Substitutions in a nanobody against the UPF0102 protein Sden_0272

The target was the UPF0102 protein Sden_0272 from Shewanella denitrificans, and the binder was a nanobody of 115 residues. The site addressed on the target posed a mixed chemical problem. One face was helical and carried Thr3, Glu6, Ala7, Leu10, Thr13, Tyr14 and Lys17, so that small and greasy side chains lay among charged and polar ones. Beside it, strands contributed Phe51, Ile96, Gln100 and Ile101, and loops contributed Thr53, Asn54, Thr55, Gly98 and Leu99. A binder therefore had to cover hydrophobic surface while satisfying polar groups close by. All structures and binding effects described here were computed, not measured, and each effect should be read as a prediction.

Target sequence: MTTGQEAEQLARTYLEKQGLEYVAHNVRYPFGELDLVMRHQDFWVFVEVKFRTNTQFGGALQAIRPKQIQRIRKAANHYLQLNKINAPCRFDVLAIDGLQINWLQGCF

Starting nanobody sequence: QVQLVESGGGLVQAGGSLRLSCAASGFTFPIVAMAWYRQAPGKEREWVAAIFFFTGETKYADSVKGRFTISRDNAKNTVYLQMNSLKPEDTAVYYCYVLSLDEYWGQGTQVTVSA

This is the structural model for those sequences.
């Protein structure tokens, strides 16, 4: 059984080690949610955290489904508007996929 | 300081059994998984078995399913690989692997299975 909180906490620590600044986690709206909100330099970085125990090595990370992408983008736009943020943003995925940690920057 | 201590390798006849162990210490961050890899001479390192710490799930390469069992001491960061019905094709250096914030590798322990 995957524990979402443990995976998200590991992801936060991993990204902070890479130089990103933590802002918020688990931002929920009726129309979407944001796992992690981070900053890097002038960018606001919205990070989707994925955890799988599938150990088929060479199985690339599945693309995030279009519906989930729409929900994340919608939630991020709302977050930026509510906080009056007028700055560039990007969407990252941090995937703990089997025995690998993959950080895909700007992947949607 | 992170340390991985492997033990249990050796020489065994085909059909025999060995039990490998890997004791992990010095980790200050959660361990995602521990695993065993192996590398035969002239071949690439290949994954053998894994145990995921968040869920307790175990996974195996097809070539070892039903013969090998990975397990964990509930109170420790120590994992075991019980290897039964060994074949000469299982001859390799076996490496303990830990995934946490980074990847960590043991020094390896030799397993030799004679016909």
């Amino acid at each position: 059984m995957t524990t979402g909180q443990e995976a998200e906490q590991l992801a936060r620590t991993y990204l902070e080690k890479q130089g990103l600044e933590y802002v918020a986690h688990n931002v929920r709206y009726p129309f979407g949610e944001l796992d992690l909100v981070m900053r890097h330099q002038d960018f606001w970085v919205f990070v989707e955290v994925k955890f799988r125990t599938n150990t088929q090595f060479g199985g690339a990370l599945q693309a995030i489904r279009p519906k989930q992408i729409q929900r994340i983008r919608k939630a991020a736009n709302h977050y930026l508007q509510l906080n009056k943020i007028n700055a560039p943003c990007r969407f990252d995925v941090l995937a703990i996929d089997g025995l690998q940690i993959n950080w895909l920057q700007g992947c949607f | 300081q992170v340390q991985l201590v492997e033990s249990g390798g050796g020489l065994v006849q085909a059909g025999g059994s060995l039990r490998l162990s890997c004791a992990a210490s010095g980790f200050t961050f959660p361990i995602v998984a521990m695993a065993w890899y192996r590398q035969a001479p002239g071949k690439e390192r290949e994954w053998v078995a894994a145990i995921f710490f968040f869920t307790g799930e175990t996974k195996y390469a097809d070539s070892v399913k039903g013969r090998f069992t990975i397990s964990r001491d509930n109170a420790k960061n120590t994992v075991y690989l019980q290897m039964n019905s060994l074949k000469p094709e299982d001859t390799a250096v076996y490496y303990c692997y830990v995934l946490s914030l980074d990847e960590y590798w043991g020094q390896g322990t030799q397993v030799t299975v004679s016909a």

Residues were numbered sequentially along each chain, not by an antibody scheme. In the starting design, the second binding loop (CDR2) lay over the target's Phe51, Thr53 and Leu99, while the third (CDR3) reached Leu99 and the helical face. Each mutant was compared with the best design so far, which at the outset was the starting design.

The first mutant carried Phe54Trp, in CDR2. The outcome of this substitution was a predicted destabilization of the complex with the target. The binder's Phe54 had rested against Thr3, Glu6, Ala7 and Phe51 of the target. No reliable placement was obtained for Trp54, so the contacts do not explain the loss; the larger ring may not have been accommodated in this setting. Phe54 was retained.

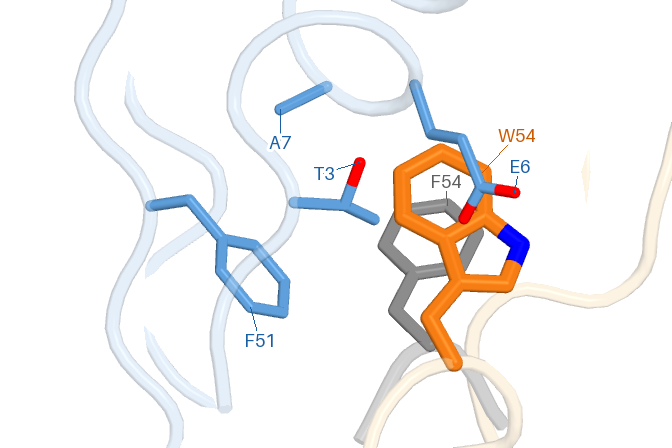
Close-up of Phe54Trp laid onto the earlier design's pose, with the old side chain in gray, the new one in orange and the target's Thr3, Glu6, Ala7 and Phe51 in blue. These views use one predicted model apiece and draw its polar contacts as dashes; the description keeps to bonds found in a majority of the models.

The same position was then changed by Phe54His. As a result, predicted affinity decreased. The phenylalanine had covered the target's Ala7 and Phe51 as well as Thr3 and Glu6, whereas the histidine could not be positioned with confidence. A plausible reason is that histidine, being more polar, was a poorer partner for the hydrophobic part of this surface. Phe54 again stayed in place.

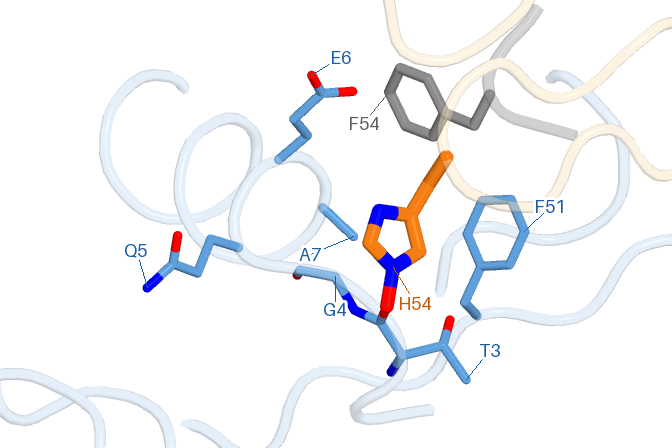
Close-up of Phe54His, with the target's Thr3, Gly4, Gln5, Glu6, Ala7 and Phe51.

The next mutant combined Phe52Trp in CDR2 with Leu101Val in CDR3. With both substitutions made, the binder was expected to bind the target better. Phe52 had touched the target's Thr53, Thr55, Gly98 and Leu99; Trp52 gave up Thr55 but reached Phe51 and Asn54, and its side chain hydrogen-bonded to the backbone of Gly98. Val101 kept Thr13 and Tyr14, lost Leu10 and gained Lys17. The added hydrogen bond may have helped, although the two changes were not separated. Both were carried forward.

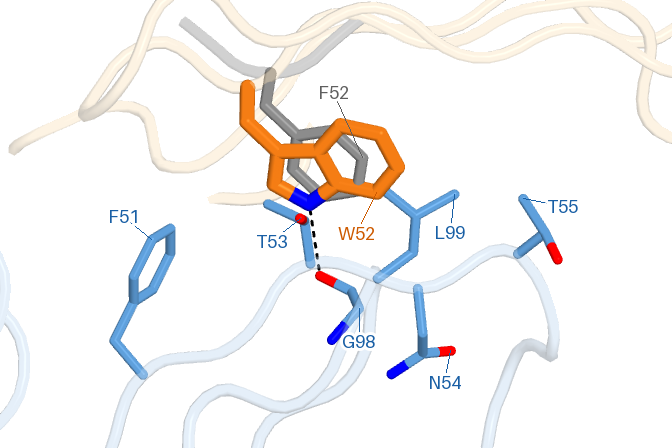
Close-up of Phe52Trp, with the target's Phe51, Thr53, Asn54, Thr55, Gly98 and Leu99.

It was Val32Phe/Ser100Tyr, in CDR1 and CDR3, whose consequences were examined next: predicted binding worsened. Val32 had been in contact with the target's Leu10 and Ile96, and Ser100 had made only slight contact with Leu10 and Ile101. Neither replacement settled into a dependable position. Both side chains were considerably larger than those they replaced, which may have caused crowding, but the fault cannot be assigned to either one. The mutant was set aside.

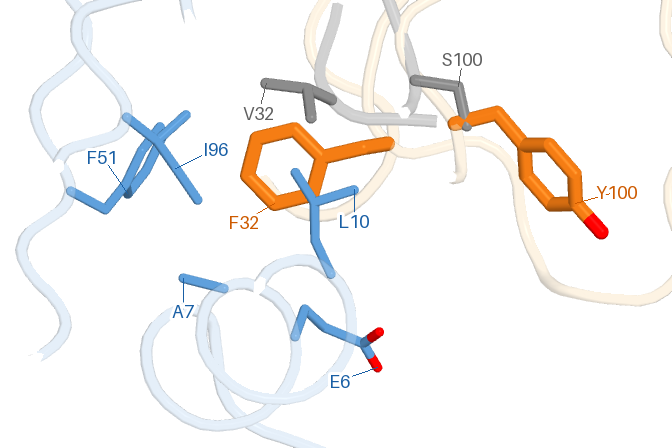
Close-up of Val32Phe/Ser100Tyr, with the target's Glu6, Ala7, Leu10, Phe51 and Ile96.

Phe54Trp was tried again, now in the design carrying Trp52 and Val101. In this setting the substitution was predicted to stabilize the complex with the target. Phe54 had touched Thr3, Glu6, Ala7 and Phe51, with a hydrogen bond from its backbone to Thr3. Trp54 lost that bond but kept all four contacts and added the target's Leu10 and Ile96, so its larger aromatic surface probably accounted for the gain. The opposite result in the starting design showed that the effect depended on context, though which earlier change mattered was not resolved. Trp54 was kept.

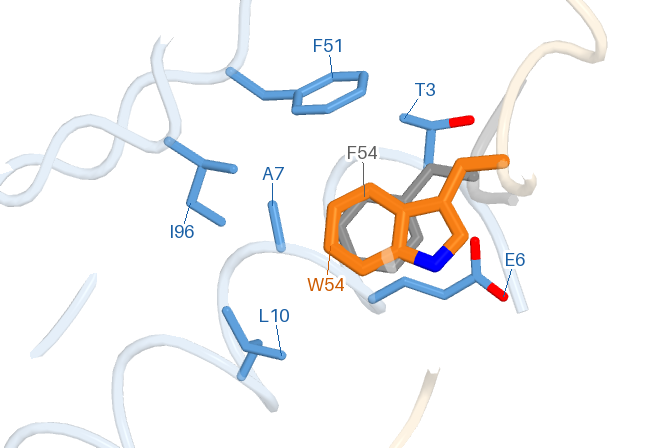
Close-up of Phe54Trp in the later design, with the target's Thr3, Glu6, Ala7, Leu10, Phe51 and Ile96.

The following mutant carried Ala50Met, at the base of CDR2. As a result of this substitution, predicted affinity fell sharply. Ala50 had sat against the target's Leu99, and no trustworthy pose was found for Met50. The much longer side chain was probably too bulky for the space that alanine had filled. Ala50 was retained.

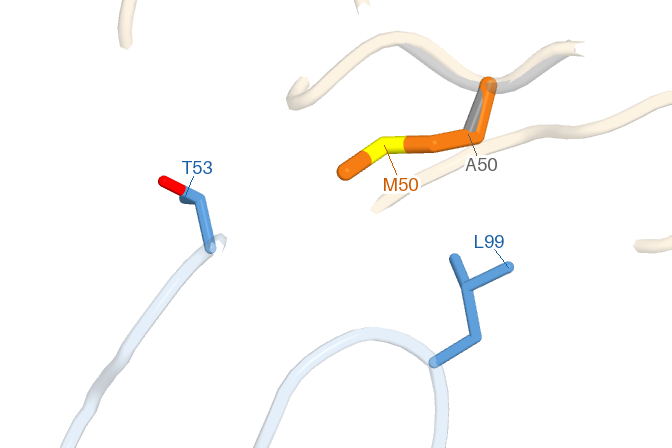
Close-up of Ala50Met laid onto the earlier design's pose, with the target's Thr53 and Leu99.

Tyr97Leu altered the start of CDR3. With this substitution made, the binder was expected to bind the target much worse. The side chain of Tyr97 had hydrogen-bonded to the backbone of the target's Leu99. Leucine cannot form such a bond with its side chain, which is a likely reason for the loss, although its own position remained uncertain. Tyr97 was kept.

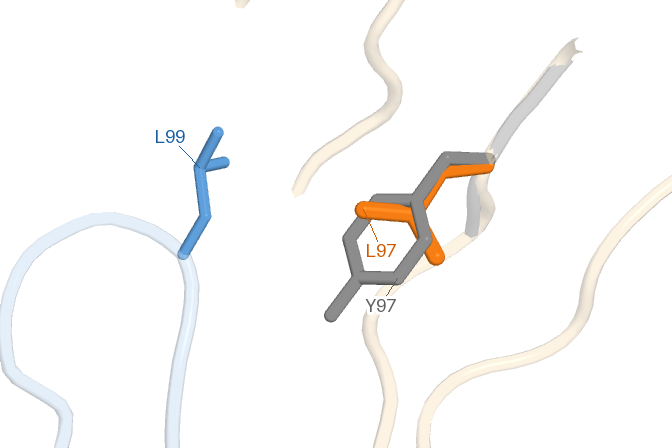
Close-up of Tyr97Leu laid onto the earlier design's pose, with the target's Leu99.

It was Trp52Tyr/Glu57Ile/Val101Asp whose consequences were considered next: predicted binding worsened greatly. Trp52 had covered the target's Phe51, Thr53, Gly98 and Leu99 and hydrogen-bonded to the backbone of Gly98; Glu57 had hydrogen-bonded to Thr53; Val101 had lain against Leu10 and Thr13. None of the three new residues could be placed securely. Isoleucine could not have replaced the side-chain hydrogen bond of Glu57, but the share of each change in the damage is unknown. None was adopted.

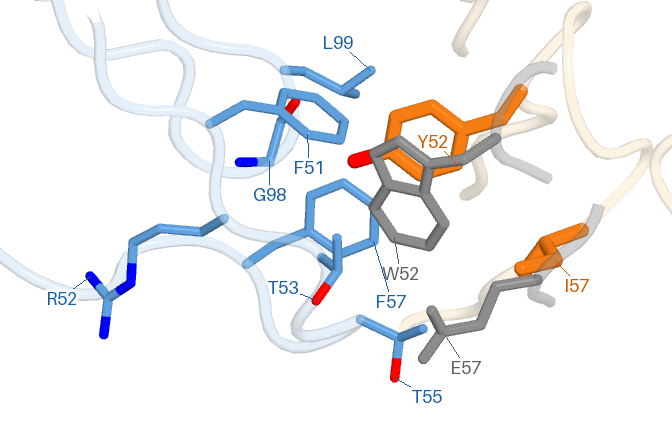
Close-up of Trp52Tyr and Glu57Ile, with the target's Phe51, Arg52, Thr53, Thr55, Phe57, Gly98 and Leu99.

Thr55Val was introduced in CDR2. The outcome of this substitution was a predicted stabilization of the complex with the target. The binder's Thr55 had only grazed the target's Phe51 and Thr53; Val55 was similarly light in its contacts but also touched Thr3. Exchanging a hydroxyl for a methyl group beside Phe51 may have suited the hydrophobic ring. Elsewhere, Val101 regained Lys17 while Val32 lost Leu10. Val55 was carried forward.

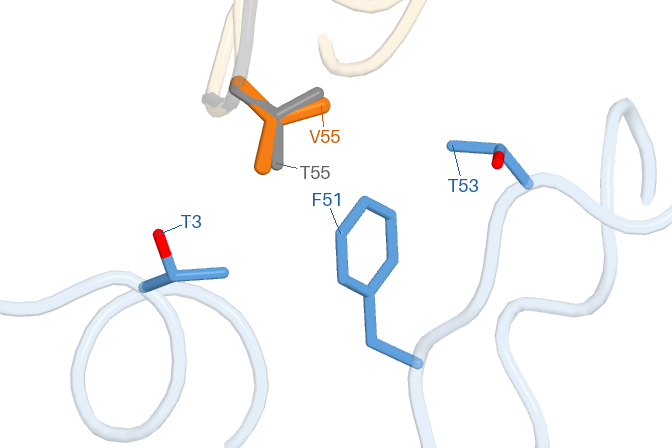
Close-up of Thr55Val, with the target's Thr3, Phe51 and Thr53.

The next mutant joined Phe53Leu and Glu57Asp in CDR2 to Glu103Lys in CDR3. As a result of the three substitutions, predicted affinity held at about the same level. Residue 53 had no lasting contact with the target before or after. Asp57 preserved the hydrogen bond to the target's Thr53, probably because it kept the carboxylate. Lys103 retained only a light touch on Gln100, where Glu103 had also touched Leu99 and Ile101. Val32 gained Leu10 and Ile96, while Lys59 lost its side-chain hydrogen bond to the backbone of Thr53. With no clear gain, the best design so far was unchanged.

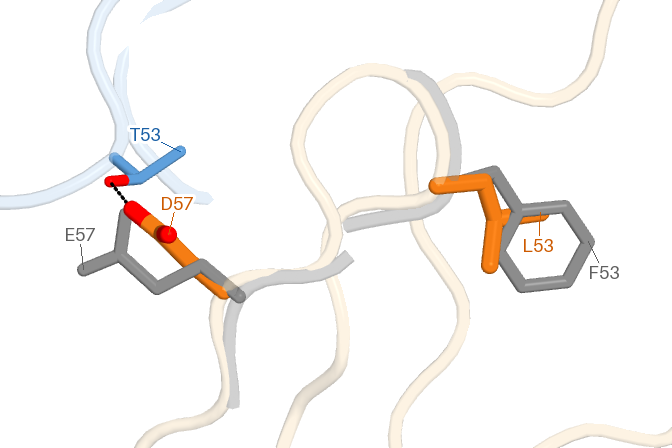
Close-up of Glu57Asp and Phe53Leu, with the target's Thr53.

Val32Tyr/Trp52Gln/Trp54Asp changed one residue in CDR1 and two in CDR2. With these substitutions made, the binder was expected to bind the target much worse. Trp52 and Trp54 had together covered much of the target surface around Phe51, and Trp54 had also hydrogen-bonded to Glu6; Val32 had made light contact with Leu10, Phe51 and Ile96. The replacements had no well-defined positions. Placing a negative charge at position 54, near the target's Glu6, was probably unfavorable, but the three effects were not isolated. All were rejected.

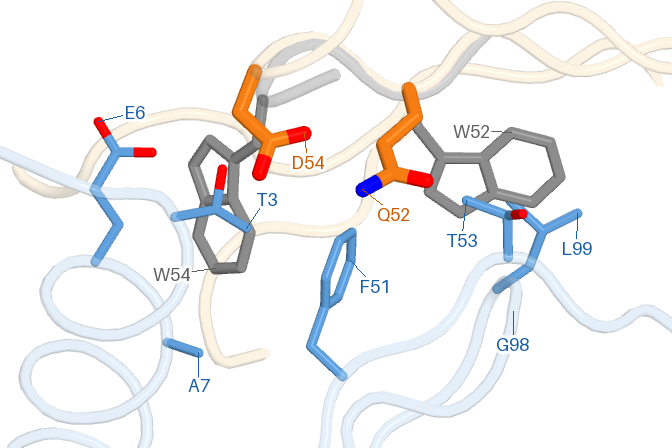
Close-up of Trp54Asp and Trp52Gln laid onto the earlier design's pose, with the target's Thr3, Glu6, Ala7, Phe51, Thr53, Gly98 and Leu99.

It was Phe29Gly/Glu57Asp, in CDR1 and CDR2, whose consequences were tested next: predicted binding held. Phe29 had rested on the target's Thr13, a contact that glycine, lacking a side chain, did not replace. Asp57 kept its hydrogen bond to Thr53. Pro30 and Val32 gained contact with Leu10, and the backbone of Trp54 hydrogen-bonded to Thr3, which may have offset the loss. Neither substitution was carried forward.

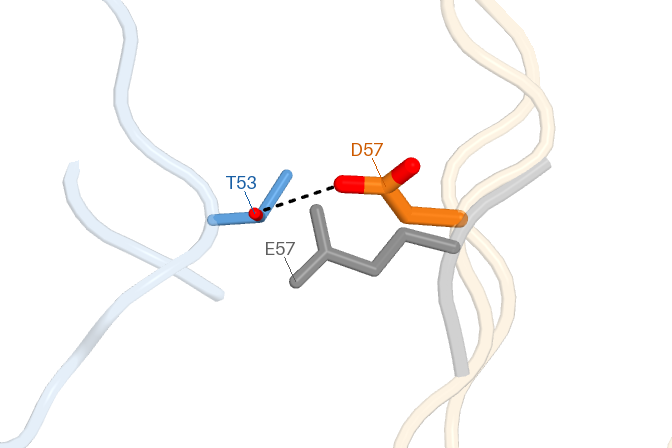
Close-up of Glu57Asp from the Phe29Gly/Glu57Asp mutant, with the target's Thr53.

Phe53Leu was then made alone, in CDR2. The outcome of this substitution was a predicted destabilization of the complex with the target. Neither Phe53 nor Leu53 had a steady partner on the target, and Val32 even gained contact with Leu10. The contacts therefore do not explain the result. Phe53 was kept.

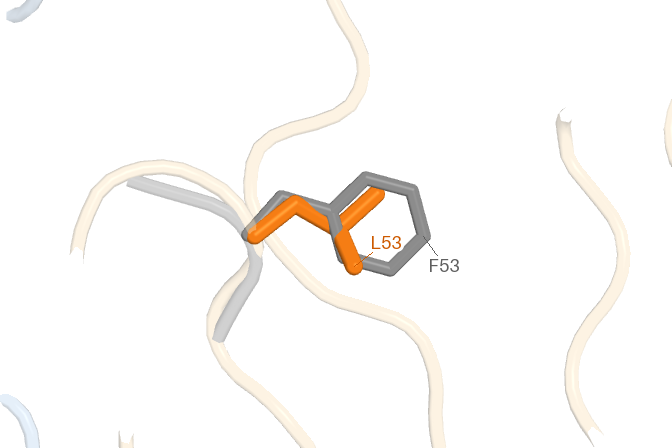
Close-up of Phe53Leu, with no target residue close enough to be drawn.

The next mutant combined Pro30Gly in CDR1 with Glu57Asp in CDR2 and Glu103Lys in CDR3. As a result of these substitutions, predicted affinity increased. Pro30 had lacked a steady contact, and Gly30 only brushed the target's Leu10. Asp57 maintained both its hydrogen bond and its packing against Thr53, and Lys103 touched only Gln100. Val32 regained Leu10, but Lys59 lost its hydrogen bond to the backbone of Thr53. These modest shifts do not clearly explain the gain, and no single change can be credited with it. All three were carried forward.

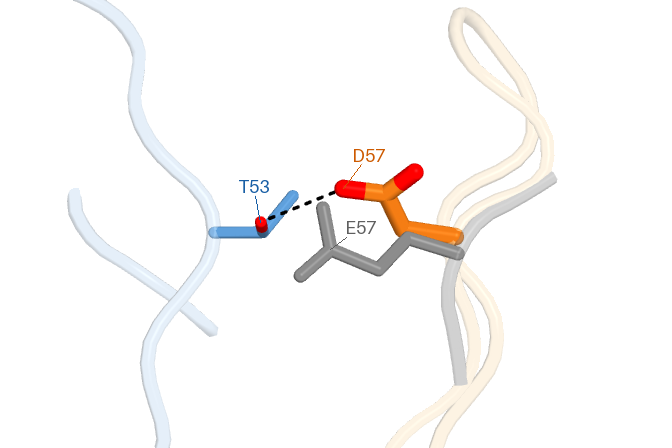
Close-up of Glu57Asp from the Pro30Gly/Glu57Asp/Glu103Lys mutant, with the target's Thr53.

Trp54Phe restored the original CDR2 residue in the new setting. With this substitution made, the binder was expected to bind the target worse. Phe54 kept contact with the target's Glu6, Ala7, Leu10 and Phe51 but lost Thr3 and Ile96. The smaller aromatic ring probably covered too little of the surface. Trp54 remained.

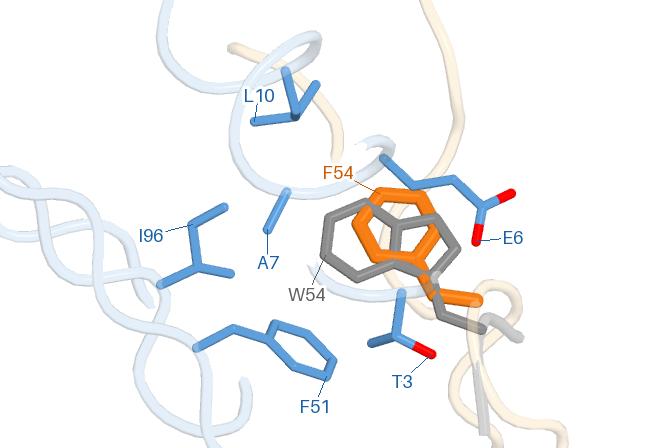
Close-up of Trp54Phe, with the target's Thr3, Glu6, Ala7, Leu10, Phe51 and Ile96.

It was Ala33Trp, in CDR1, whose consequences were examined next: predicted binding worsened severely. Ala33 had made only marginal contact with the target's Leu99, and the position of Trp33 could not be established. So large an increase in size probably could not be accommodated there. Ala33 was retained.

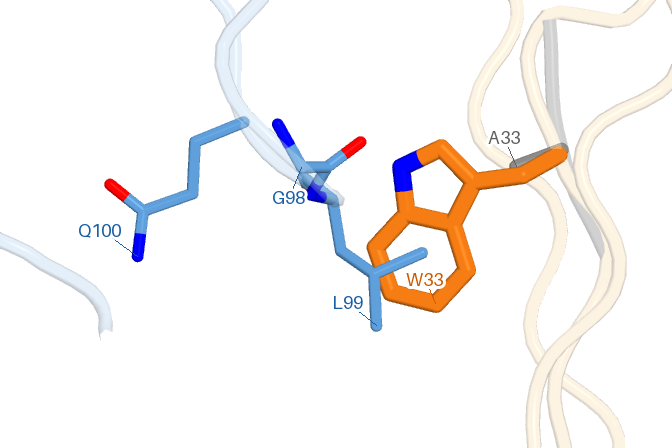
Close-up of Ala33Trp laid onto the earlier design's pose, with the target's Gly98, Leu99 and Gln100.

The last mutant carried Val32Glu, also in CDR1. The outcome of this substitution was a strong predicted destabilization of the complex with the target. Val32 had packed against Leu10 and Ile96; Glu32 lost both and lay against Phe51 instead. Contacts from Trp47 to Thr55, Trp52 to Phe51 and Trp54 to Thr3 of the target also disappeared. A charged side chain was probably a poor match for this hydrophobic surface. Val32 was kept.

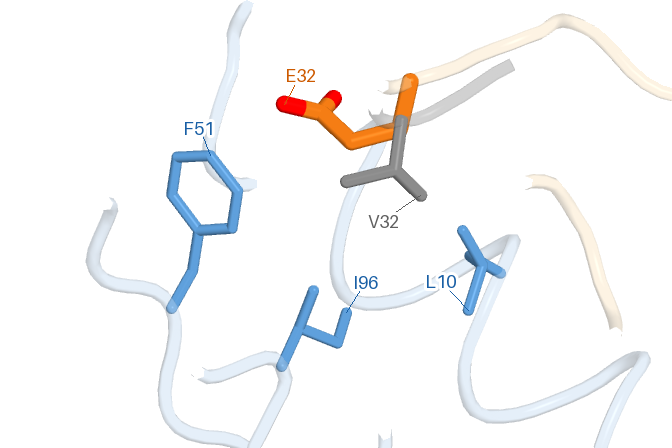
Close-up of Val32Glu, with the target's Leu10, Phe51 and Ile96.

The best design overall was therefore the one that carried Pro30Gly, Phe52Trp, Phe54Trp, Thr55Val, Glu57Asp, Leu101Val and Glu103Lys relative to the start. It was predicted to bind far better than the starting design, and its interface was modelled with confidence.

Final nanobody sequence: QVQLVESGGGLVQAGGSLRLSCAASGFTFGIVAMAWYRQAPGKEREWVAAIWFWVGDTKYADSVKGRFTISRDNAKNTVYLQMNSLKPEDTAVYYCYVLSVDKYWGQGTQVTVSA

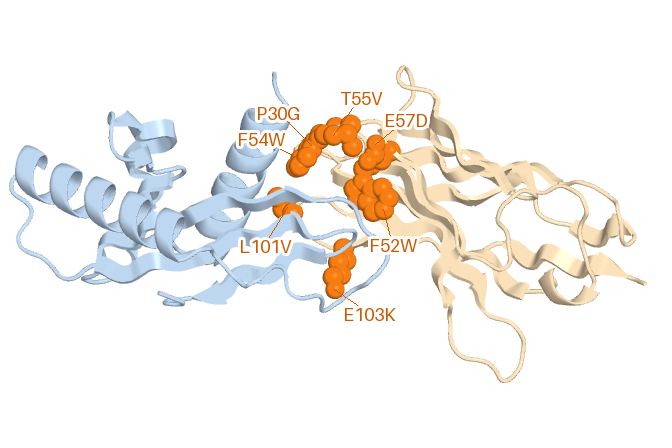
The whole final complex, with the target in pale blue, the binder in pale orange and the side chains that differ from the start shown as orange spheres.

Taken together, the predictions favored a broad aromatic surface in CDR2, flanked by small residues and a few well-placed polar groups. At position 54, tryptophan was preferred once Trp52 and Val101 were present, where it covered the target's Thr3, Glu6, Ala7, Leu10, Phe51 and Ile96. Phenylalanine was weaker in that setting, although tryptophan had failed in the starting design. Histidine was unfavorable in the starting design, and aspartate appeared only in a failed combination. At position 52, tryptophan covered Phe51, Thr53, Gly98 and Leu99 and hydrogen-bonded to the backbone of Gly98. Its benefit was never separated from that of Val101, and tyrosine and glutamine were tried there only alongside other changes.

Around this aromatic surface, size and polarity appeared to matter. Position 32 favored the small hydrophobic valine against Leu10 and Ile96: glutamate alone was strongly unfavorable, while phenylalanine and tyrosine occurred only in combinations that failed. Positions 33 and 50, close to the target's Leu99, favored alanine over the single large residue tried at each. Valine was preferred to threonine at position 55, and Phe53 was better left in place even though its contacts did not show why.

Among the polar positions, Tyr97 was best preserved for its hydrogen bond to the backbone of Leu99. Position 57 called for an acidic side chain to hydrogen-bond with Thr53; aspartate and glutamate both served, and isoleucine was present only in a failed combination. Asp102 formed a salt bridge with the target's Lys17 that is reasonable to preserve, although it was never tested. Gly30 and Lys103 belonged to a favorable combination, but their separate value remains open. For this target, the predictions thus advised against charge on the hydrophobic patch, excess bulk near Leu99 and the loss of the hydrogen bond from Tyr97.